# Designing a Minibinder against the tRNA Methyltransferase TrmN6

## The two chains and the site

The target was TrmN6 from Lactobacillales, a tRNA (adenine37-N6)-methyltransferase, modelled as the chain below, which may be a single domain of the protein. The binder was a 64-residue minibinder. Every structure and every outcome in this section is a prediction model's view of the interface, not a laboratory measurement.

Target sequence: MCNPPYFKVDPHSNLNESEHYLLARHEITTNLQEICRSAQSILKSNGRLAMVHRPDRLLDILDTLQRHNLAPKRLQFVYPKREKEANMLLIEAIKDGSTSGFKVLPPLIVHNDDGSYTPELEEIYYGS

Starting binder sequence: QSSSEAMWRFLRKAAALLAEEEESGKKGKKKAKKKLKKLLEDWEKQGRKYIEFDENTLVVAVNN

A model of the two together, with the target as the first chain:
Amino acid sequence: MCNPPYFKVDPHSNLNESEHYLLARHEITTNLQEICRSAQSILKSNGRLAMVHRPDRLLDILDTLQRHNLAPKRLQFVYPKREKEANMLLIEAIKDGSTSGFKVLPPLIVHNDDGSYTPELEEIYYGS
Amino acid sequence: QSSSEAMWRFLRKAAALLAEEEESGKKGKKKAKKKLKKLLEDWEKQGRKYIEFDENTLVVAVNN
Repeated sequence: MCNPPYFKVDPHSNLNESEHYLLARHEITTNLQEICRSAQSILKSNGRLAMVHRPDRLLDILDTLQRHNLAPKRLQFVYPKREKEANMLLIEAIKDGSTSGFKVLPPLIVHNDDGSYTPELEEIYYGS
Repeated sequence: QSSSEAMWRFLRKAAALLAEEEESGKKGKKKAKKKLKKLLEDWEKQGRKYIEFDENTLVVAVNN
């Protein structure tokens, strides 16, 4: 059984589960600072936070993660085509982690120039 | 396979679908949105959670 994040308030749950519920309940339209503040509160050391976000927010994402003791560990940009700007990014951070070993992974490119899916994209959609 | 790897794989699929939706015409956007909805439903069926707090933003947090 995995240990997924839990986003509902239950007044009878233990402290960590109550904090998970509080986050989901109160942050329907929350900003990044509030997400990171709540994640810092509910994650144990070496717990992980990951997100999909817009690349034009990268500097704010990095700053906010680090201000909440969430050390960025890997970043991947997603491109609709090789010659276009990235339009999505993925980033993973570890609570109380070291900043050493931060990696920017090879790009994920969705389509070849001819409009077909790249091999990596096919693996993501149709691989196991 | 760790919870971190499952989380990363889920978010890579979501990011790819969101990237494809952004660049598609009306028909392609509808297809990408449908696939994303199914991906999110399958994630929750596994007893897993996520936060969607802005358009094209998903967050997952897991303890190990």

The modelled site centred on target strands with an oily surface (Ala50, Met51, Val52, Met88, Leu90, Ile91) edged by charged and polar residues (Arg48, Arg54, Arg74, Asn87, Glu92). To one side lay a tail-end segment with Glu120, Leu121, Ile124 and Tyr125, and to the other a helix and loop with Ile35, Ala39, Ile42, Leu43 and Lys44.

The binder met this surface with two elements. Its first helix laid Met7, Trp8, Leu11, Ala15 and Leu18 over the oily strands, while Glu5, Arg12, Glu20, Glu22 and Glu23 reached polar partners around them. Its last strand, residues 57 to 62, paired backbone to backbone with target residues Arg48, Ala50 and Val52, extending the target's sheet. Each step below introduced one or more mutations into the best design so far, called the baseline, and was compared with it.

## The helix face over the central strands

The first step combined W8Y, K13V, V60W and A61I. Now, when it came to this set, predicted binding to the target got far worse, and the starting design remained the baseline. Trp8 had covered target residues Arg74, Leu90, Ile91, Glu92 and Leu105; Tyr8 kept only Arg74 and Glu92. Val13 still met Ile124 and added Tyr125, Trp60 kept the backbone pairing with Ala50, and Ile61 exchanged Pro5 for Ile42 while holding Leu43. The smaller aromatic ring at position 8 may have left oily surface uncovered, but four mutations came together and none can be singled out.

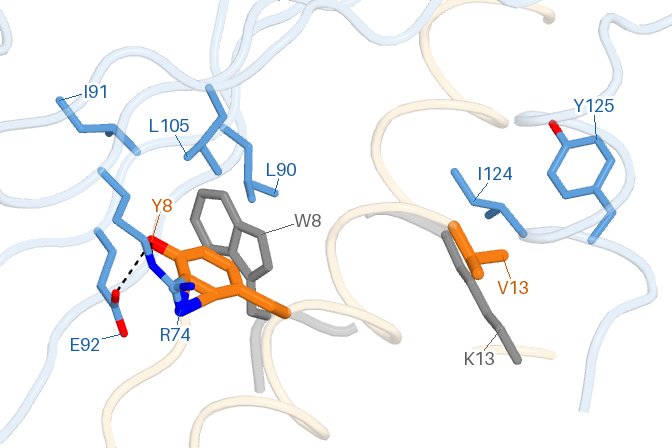
Close-up of W8Y and K13V, with the old side chains in gray, the new ones in orange and the target's Arg74, Leu90, Ile91, Glu92, Leu105, Ile124 and Tyr125 in blue. Here and below, any dashes link polar atoms that lie close in one sampled model; a bond that most other predictions lack is treated as absent in the text.

The next step paired A19G, on the helix, with L58Y, on the last strand. The variant's engagement with the target likely remained steady, so the baseline was unchanged. Ala19 had touched target residues Val78 and Met88 and made a backbone hydrogen bond to Asn87; Gly19 kept only the hydrogen bond. Tyr58 preserved the backbone pairing with Val52. Ala16 lost its backbone hydrogen bond to Tyr125, and two lesser contacts elsewhere disappeared. Alanine is so small that trimming it to glycine probably gave up little.

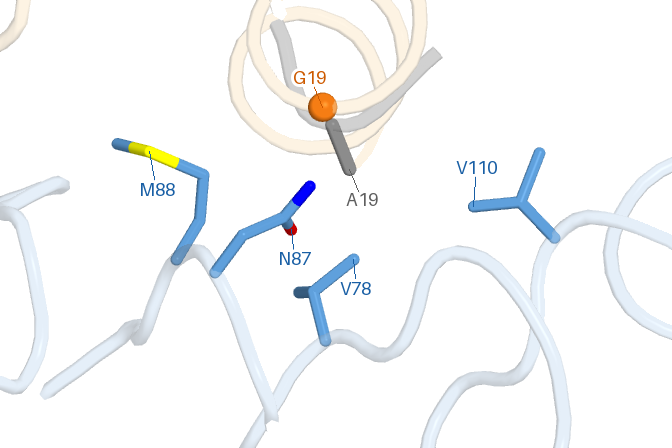
Close-up of A19G with the target's Val78, Asn87, Met88 and Val110.

L11D and F53V followed. Predicted affinity for this variant went down, and by a large margin, so neither mutation was kept. Leu11 sat in the middle of the helix face, against target residues Ala50, Met51 and Val52; Asp11 touched only Leu90. On the first strand, Val53 held on to Ile35, lost Thr30 and met Phe7. A negative charge set against an oily surface is a plausible cause of the drop, although F53V was changed at the same time.

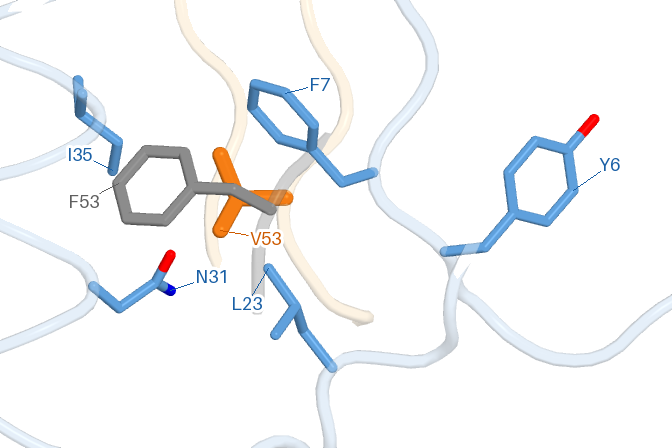
Close-up of F53V, with the old binder laid onto the new pose and the target's Tyr6, Phe7, Leu23, Asn31 and Ile35 drawn.

## The helix start and the end of the last strand

This step joined S4A, L11A, V60A and N63D. In silico, the set should not have altered affinity for the target, and the baseline stayed in place. Ser4 had hydrogen-bonded to the target's Glu92, whereas Ala4 only grazed Arg48. Ala11 made slight contact where Leu11 had packed firmly. Ala60 retained the backbone pairing with Ala50, and Asp63 kept Leu43 and Lys44 but gave up its hydrogen bond to the backbone of Ile42. The binder also shifted, and Met7 gained Arg48 and Leu49 while losing Glu92. That resettling may have compensated for the trimmed side chains.

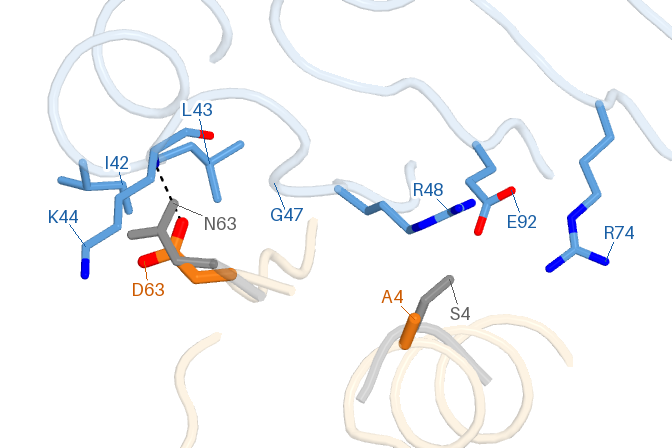
Close-up of N63D and S4A with the target's Ile42, Leu43, Lys44, Gly47, Arg48, Arg74 and Glu92.

## The helix flank facing the target's tail

R12Q and E20A were tested next. Now, when it came to this pair, predicted binding stayed about where it was, and the baseline did not change. Arg12 had formed a salt bridge with the target's Glu120 and packed on Leu90 and Ile124. Gln12 lost the salt bridge but hydrogen-bonded to Gln76 and added Leu108 to its packing. Glu20 had hydrogen-bonded to Tyr117 and Tyr125; Ala20 made only light contact with Val110 and His111. In the shifted pose, Ala16 and Leu17 lost their backbone hydrogen bonds to Tyr125, while the binder's Arg9 reached the backbone of Glu123 and Ile124. New polar contacts may have offset the lost ones.

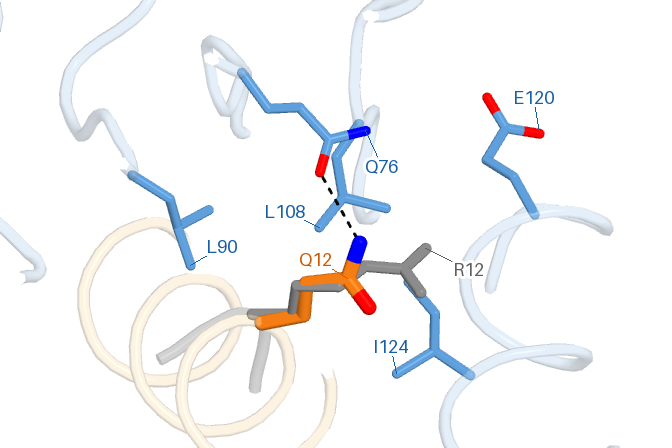
Close-up of R12Q with the target's Gln76, Leu90, Leu108, Glu120 and Ile124.

## The last strand and its neighbours

Here M7R was combined with V60F, A61W and V62F. The variant's engagement with the target likely faded, and the set was dropped. Met7 had packed on the target's Ala50 and Glu92; Arg7 ended up close to Arg48, a residue of like charge. Phe60 and Phe62 kept their backbone pairing with Ala50 and Arg48, and Trp61 packed on Leu43 and Leu49. The pose shifted, costing Ser4 its hydrogen bond to Glu92 and Glu5 its salt bridge with Arg74. Repulsion between the two arginines may have contributed, but the bulky strand residues cannot be excluded.

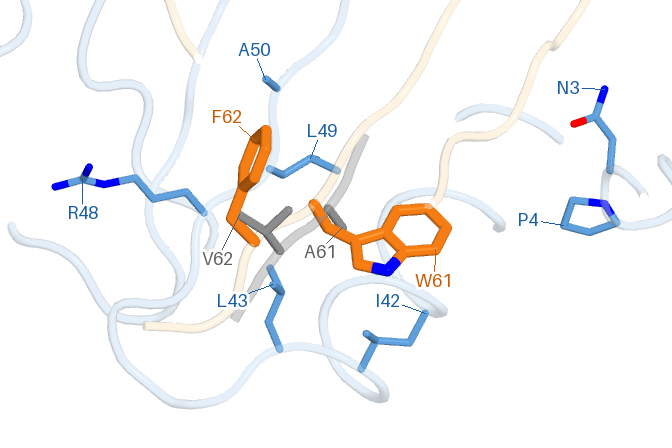
Close-up of A61W and V62F with the target's Asn3, Pro4, Ile42, Leu43, Arg48, Leu49 and Ala50.

The following step brought together S4A, R12L, R48G and A61V, the third of these in a binder loop. Predicted affinity stayed about the same, and the starting design was still the baseline. Ala4 packed on the target's Arg48 in place of the hydrogen bond to Glu92. Leu12 lost the salt bridge with Glu120 yet covered Leu90, Leu108 and Ile124. The binder's own residue 48 had hardly met the target before and did not afterwards. Val61 gave up Pro5 but reached Ala39, Ile42, Leu43 and Leu49. The added oily contact may have balanced the lost polar bonds.

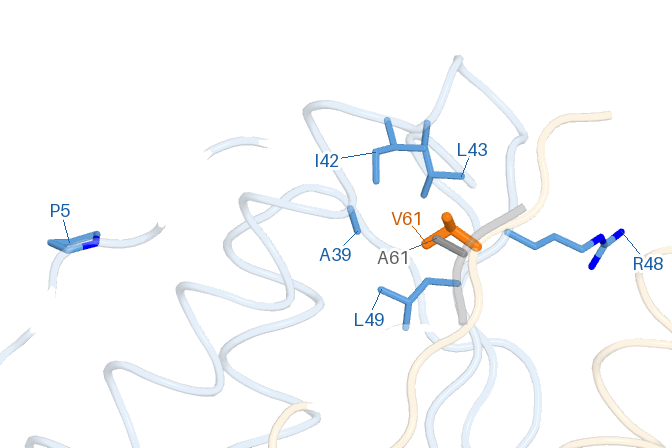
Close-up of A61V with the target's Pro5, Ala39, Ile42, Leu43, Arg48 and Leu49.

## The helix end near Arg54 and Tyr125

L17F and E22D came next. In silico, they should not have altered affinity for the target appreciably, and the baseline was retained. Phe17 still packed on the target's Tyr125 but lost its backbone hydrogen bond to that residue. Asp22 kept the salt bridge with Arg54 and added a hydrogen bond to Asn87. Ala16 lost its contacts with Tyr125, while Lys35, on the binder's second helix, gained one. Asp22 retained the negative charge facing Arg54, which may help explain why so little changed.

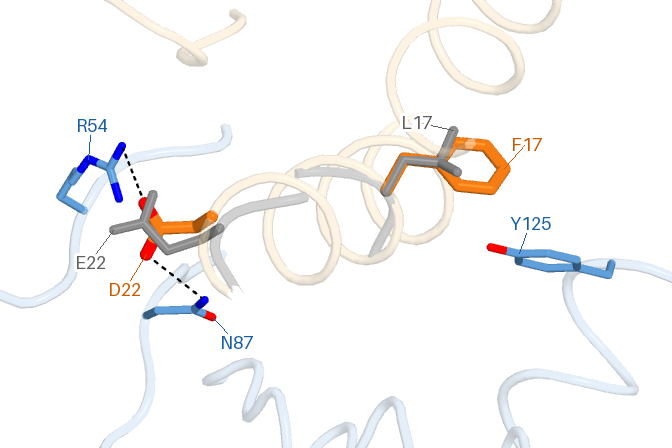
Close-up of E22D and L17F with the target's Arg54, Asn87 and Tyr125.

## The charged edge and the first strand

Next, S4D was paired with N63R. Now, when it came to these two, predicted binding got worse, and neither was carried forward. Asp4 formed a salt bridge with the target's Arg48, replacing the hydrogen bond from Ser4 to Glu92. Asn63 had held the backbone of Ile42 and Lys44 and packed on Leu43 and Lys44; Arg63 lost all of this and kept only a backbone pairing with Arg48. The pose shifted, and Met7 lost Ala50 and Glu92. A positive side chain probably suited this edge poorly, with the target's Lys44 and Arg48 nearby.

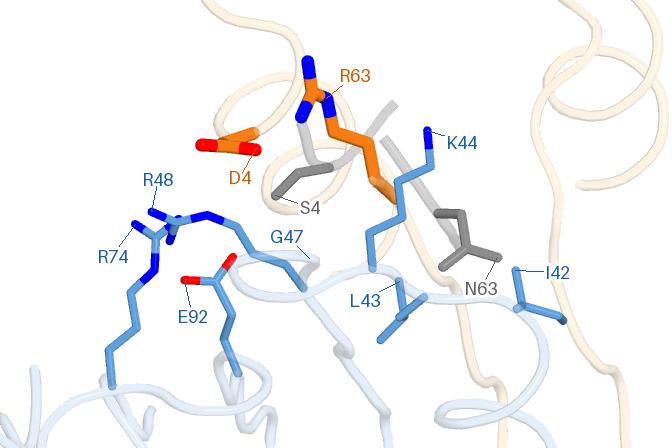
Close-up of N63R and S4D with the target's Ile42, Leu43, Lys44, Gly47, Arg48, Arg74 and Glu92.

E52K and A61D formed the next pair. The variant's engagement with the target likely faded, leaving the baseline as it was. Glu52 had made only light contact with the target's Ile28, and Lys52 made none that lasted. Asp61 kept Leu43 but lost Pro5, and the first strand's Ile51 let go of Phe7 and Leu23 as the pose shifted. A charge at position 61, beside oily target residues, was a likely burden, though the two mutations were not separated.

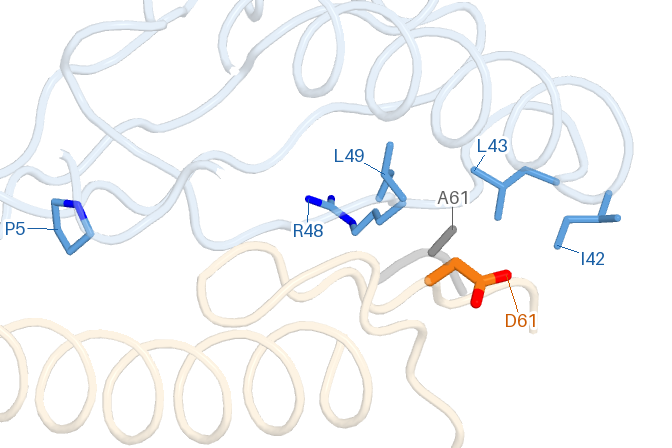
Close-up of A61D with the target's Pro5, Ile42, Leu43, Arg48 and Leu49.

The step after that placed asparagine at two positions, L18N and F53N. Predicted affinity stayed about the same, and the baseline held. Asn18 still packed on the target's Met88, as Leu18 had. Asn53 gave up Ile35 but touched Thr29 and Thr30, and Ile51 lost Leu23. The polar threonines may have made asparagine acceptable at position 53.

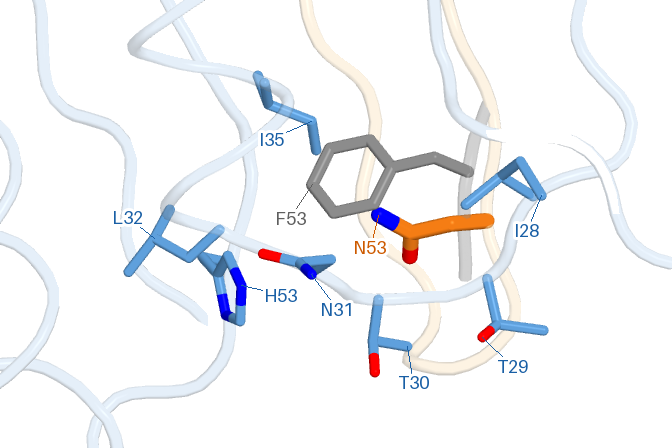
Close-up of F53N with the target's Ile28, Thr29, Thr30, Asn31, Leu32, Ile35 and His53.

## The outer helix and its acidic residues

E5D, K13Y, E22D and R48L were introduced together. In silico, this set should have lowered affinity for the target, and it was set aside. Glu5 had formed a salt bridge with the target's Arg74, but Asp5 made no lasting contact. Tyr13 kept Ile124 and gained Tyr125, Asp22 again bridged to Arg54 and hydrogen-bonded to Asn87, and Leu48 did not reach the target. Aspartate's shorter side chain may explain the lost bridge, but whether that loss drove the result is uncertain.

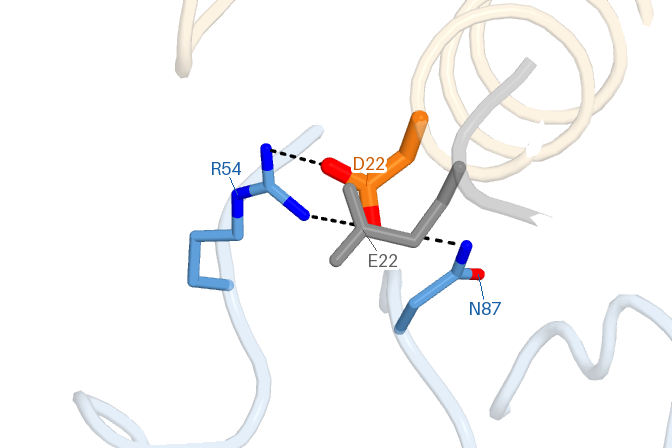
Close-up of E22D with the target's Arg54 and Asn87.

The next set was E5G, M7A, R9W and L11H. Now, when it came to these four, predicted binding got far worse, and none was kept. Gly5 lost the salt bridge with Arg74, and Ala7 lost Met7's packing on the target's Ala50 and Glu92. Trp9 only brushed Ile124. His11 stayed against Ala50, Met51 and Val52, added Leu90 and hydrogen-bonded to the backbone of Ala50. Since His11 kept its contacts, the loss of bulk at position 7 is one plausible contributor among several.

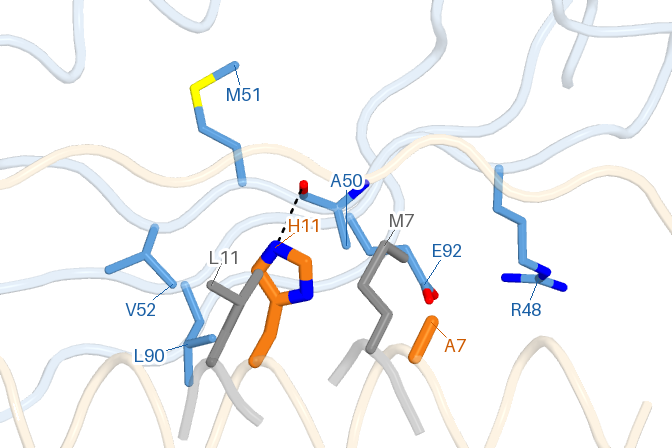
Close-up of L11H and M7A with the target's Arg48, Ala50, Met51, Val52, Leu90 and Glu92.

L11M and E22R were then tried as a pair. The variant's engagement with the target likely intensified, and both mutations were carried forward in a new baseline. Met11 packed on the target's Ala50, Met51 and Leu90. Arg22 replaced a salt bridge with an arrangement close to the like-charged Arg54, but it also packed on Arg54 and Met88 and hydrogen-bonded to the backbone of Asn87. The pose shifted: Ser4 gained Arg48 and Leu18 gained Val52, while Trp8 lost Ile91. Arginine's length and hydrogen-bonding capacity may have outweighed the like charge, but the gain belongs to the pair.

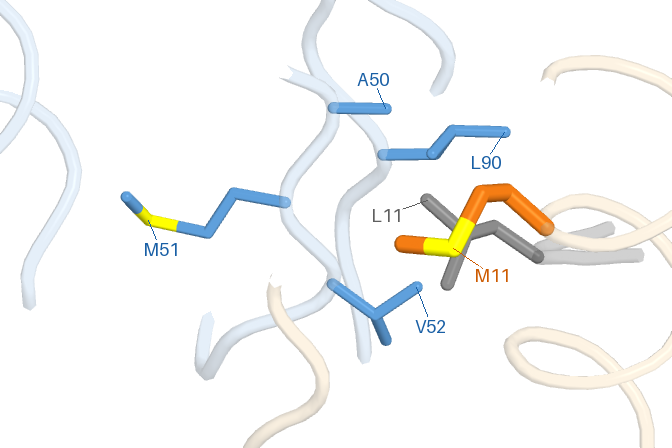
Close-up of L11M with the target's Ala50, Met51, Val52 and Leu90.

## The strands against the new baseline

F53Y and A61V were added to that design. Predicted affinity stayed about the same, so Phe53 and Ala61 remained. In the shifted pose, Phe53 no longer had a lasting target contact, and Tyr53 had none either. Val61 extended the packing on the target's Leu43 to Ala39, Ile42 and Leu49. The contacts do not explain why this wider packing brought no predicted gain.

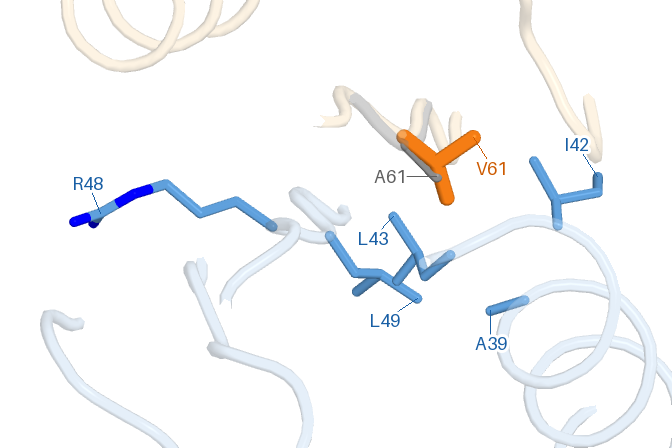
Close-up of A61V with the target's Ala39, Ile42, Leu43, Arg48 and Leu49.

## The second half of the first helix

This step united E5M, A16P, R22K and E55R. In silico, the set should have lowered affinity for the target by a large margin, and the baseline was kept. Met5 lost the salt bridge with the target's Arg74. Pro16 packed on Val110 instead of Tyr125, and Leu17 lost its backbone hydrogen bond to Tyr125, which Lys13 took up. Lys22 only skimmed Asn87 and Met88, and Arg55 touched Met88 as lightly as Glu55 had. Lysine offers fewer hydrogen-bonding groups than arginine, a possible factor at position 22, but the four effects were not separated.

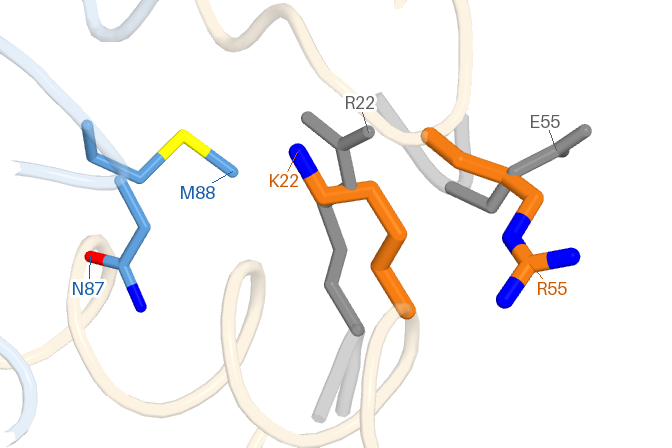
Close-up of R22K and E55R, with the old binder laid onto the new pose and the target's Asn87 and Met88 drawn.

A16P was tested again, now with L18M, A19S and K35R. Now, when it came to this combination, predicted binding got better, and all four mutations entered the baseline. Pro16 packed on the target's Leu108, Leu121 and Tyr125 and made a backbone hydrogen bond to Tyr125. Met18 kept Val52 and Met88. Ser19 lost Met88 but kept Val78 and the backbone hydrogen bond to Asn87, adding another through its side chain. Arg35, on the second helix, hydrogen-bonded to Tyr117 and packed on Tyr125, where Lys35 had made no lasting contact. Ser4 lost its hydrogen bonds and Glu5 its salt bridge with Arg74. The added polar contacts may have more than repaid those losses, but no single mutation can be credited.

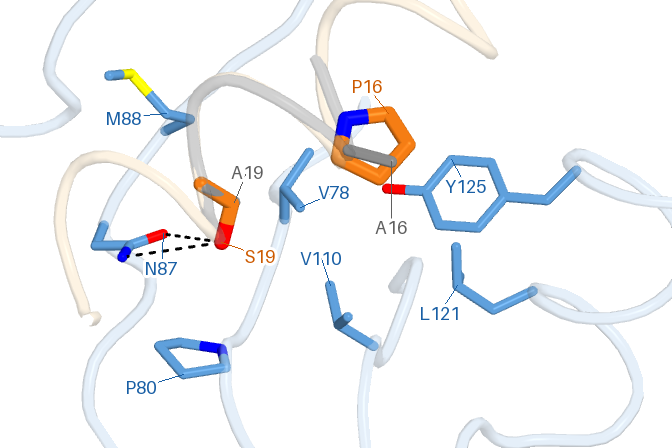
Close-up of A19S and A16P with the target's Val78, Pro80, Asn87, Met88, Val110, Leu121 and Tyr125.

M11G and N56D were then introduced. The variant's engagement with the target likely remained steady, and neither mutation was adopted. Met11 had packed on the target's Ala50, Met51, Val52 and Leu90; Gly11 only lightly touched the last two. Asp56, in the loop between the strands, formed a salt bridge with Arg54 and a backbone hydrogen bond to His53. Those new polar contacts may have offset the packing lost at position 11.

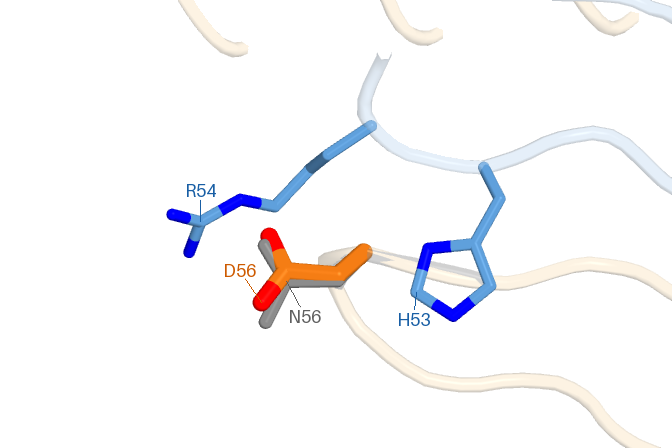
Close-up of N56D, with the old binder laid onto the new pose and the target's His53 and Arg54 drawn.

## The final complex

The best design overall was therefore the one carrying L11M, A16P, L18M, A19S, E22R and K35R. Its predicted binding was far better than that of the starting design, and its modelled interface was confident.

Final binder sequence: QSSSEAMWRFMRKAAPLMSEERESGKKGKKKAKKRLKKLLEDWEKQGRKYIEFDENTLVVAVNN

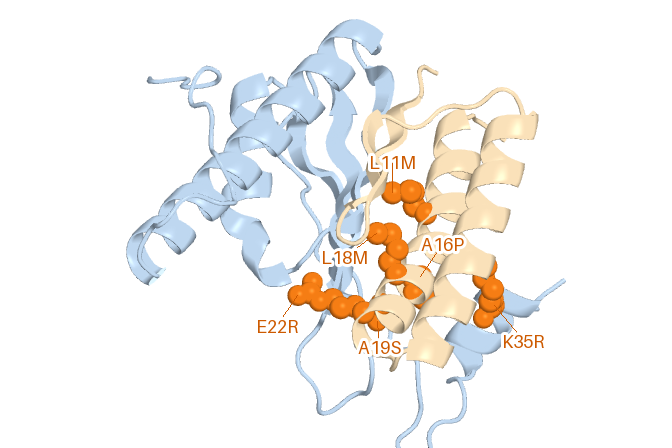
The whole final complex, with the target in pale blue, the binder in pale orange and the side chains that differ from the start shown as orange spheres.

## What this target wants from a binder

The predictions favored a helix with an oily face over the target's Ala50, Met51, Val52, Met88 and Leu90. Positions 7, 8, 11, 15 and 18 carried that face. Methionine served well at 11 and 18 within the improved combinations. Position 11 tolerated alanine and glycine in mixed sets, whereas aspartate there accompanied a large predicted loss. Replacing Trp8 with tyrosine, or Met7 with arginine or alanine, also coincided with losses, so large nonpolar side chains remain the cautious choice at both.

Around that face, the favored side chains could form hydrogen bonds: serine at 19 for Asn87, arginine at 22 for the backbone of Asn87, and arginine at 35 for Tyr117. Proline at 16 appeared in both a much weaker and a stronger set, so its value seemed to depend on its companions. The salt bridge from Arg12 to Glu120 looked replaceable, since glutamine and leucine were both tolerated in combination.

On the last strand, backbone pairing with Arg48, Ala50 and Val52 persisted throughout the favored designs. Small residues suited position 61: valine was neutral in two sets, while aspartate, isoleucine and tryptophan each appeared in weaker ones. At position 63, asparagine or aspartate looked safer than arginine, given the target's Lys44 and Arg48 nearby. Above all, the predictions advised against placing charge on the oily centre, or extra positive charge beside Arg48 unless, as Arg22 did near Arg54, the side chain also finds packing and hydrogen bonds.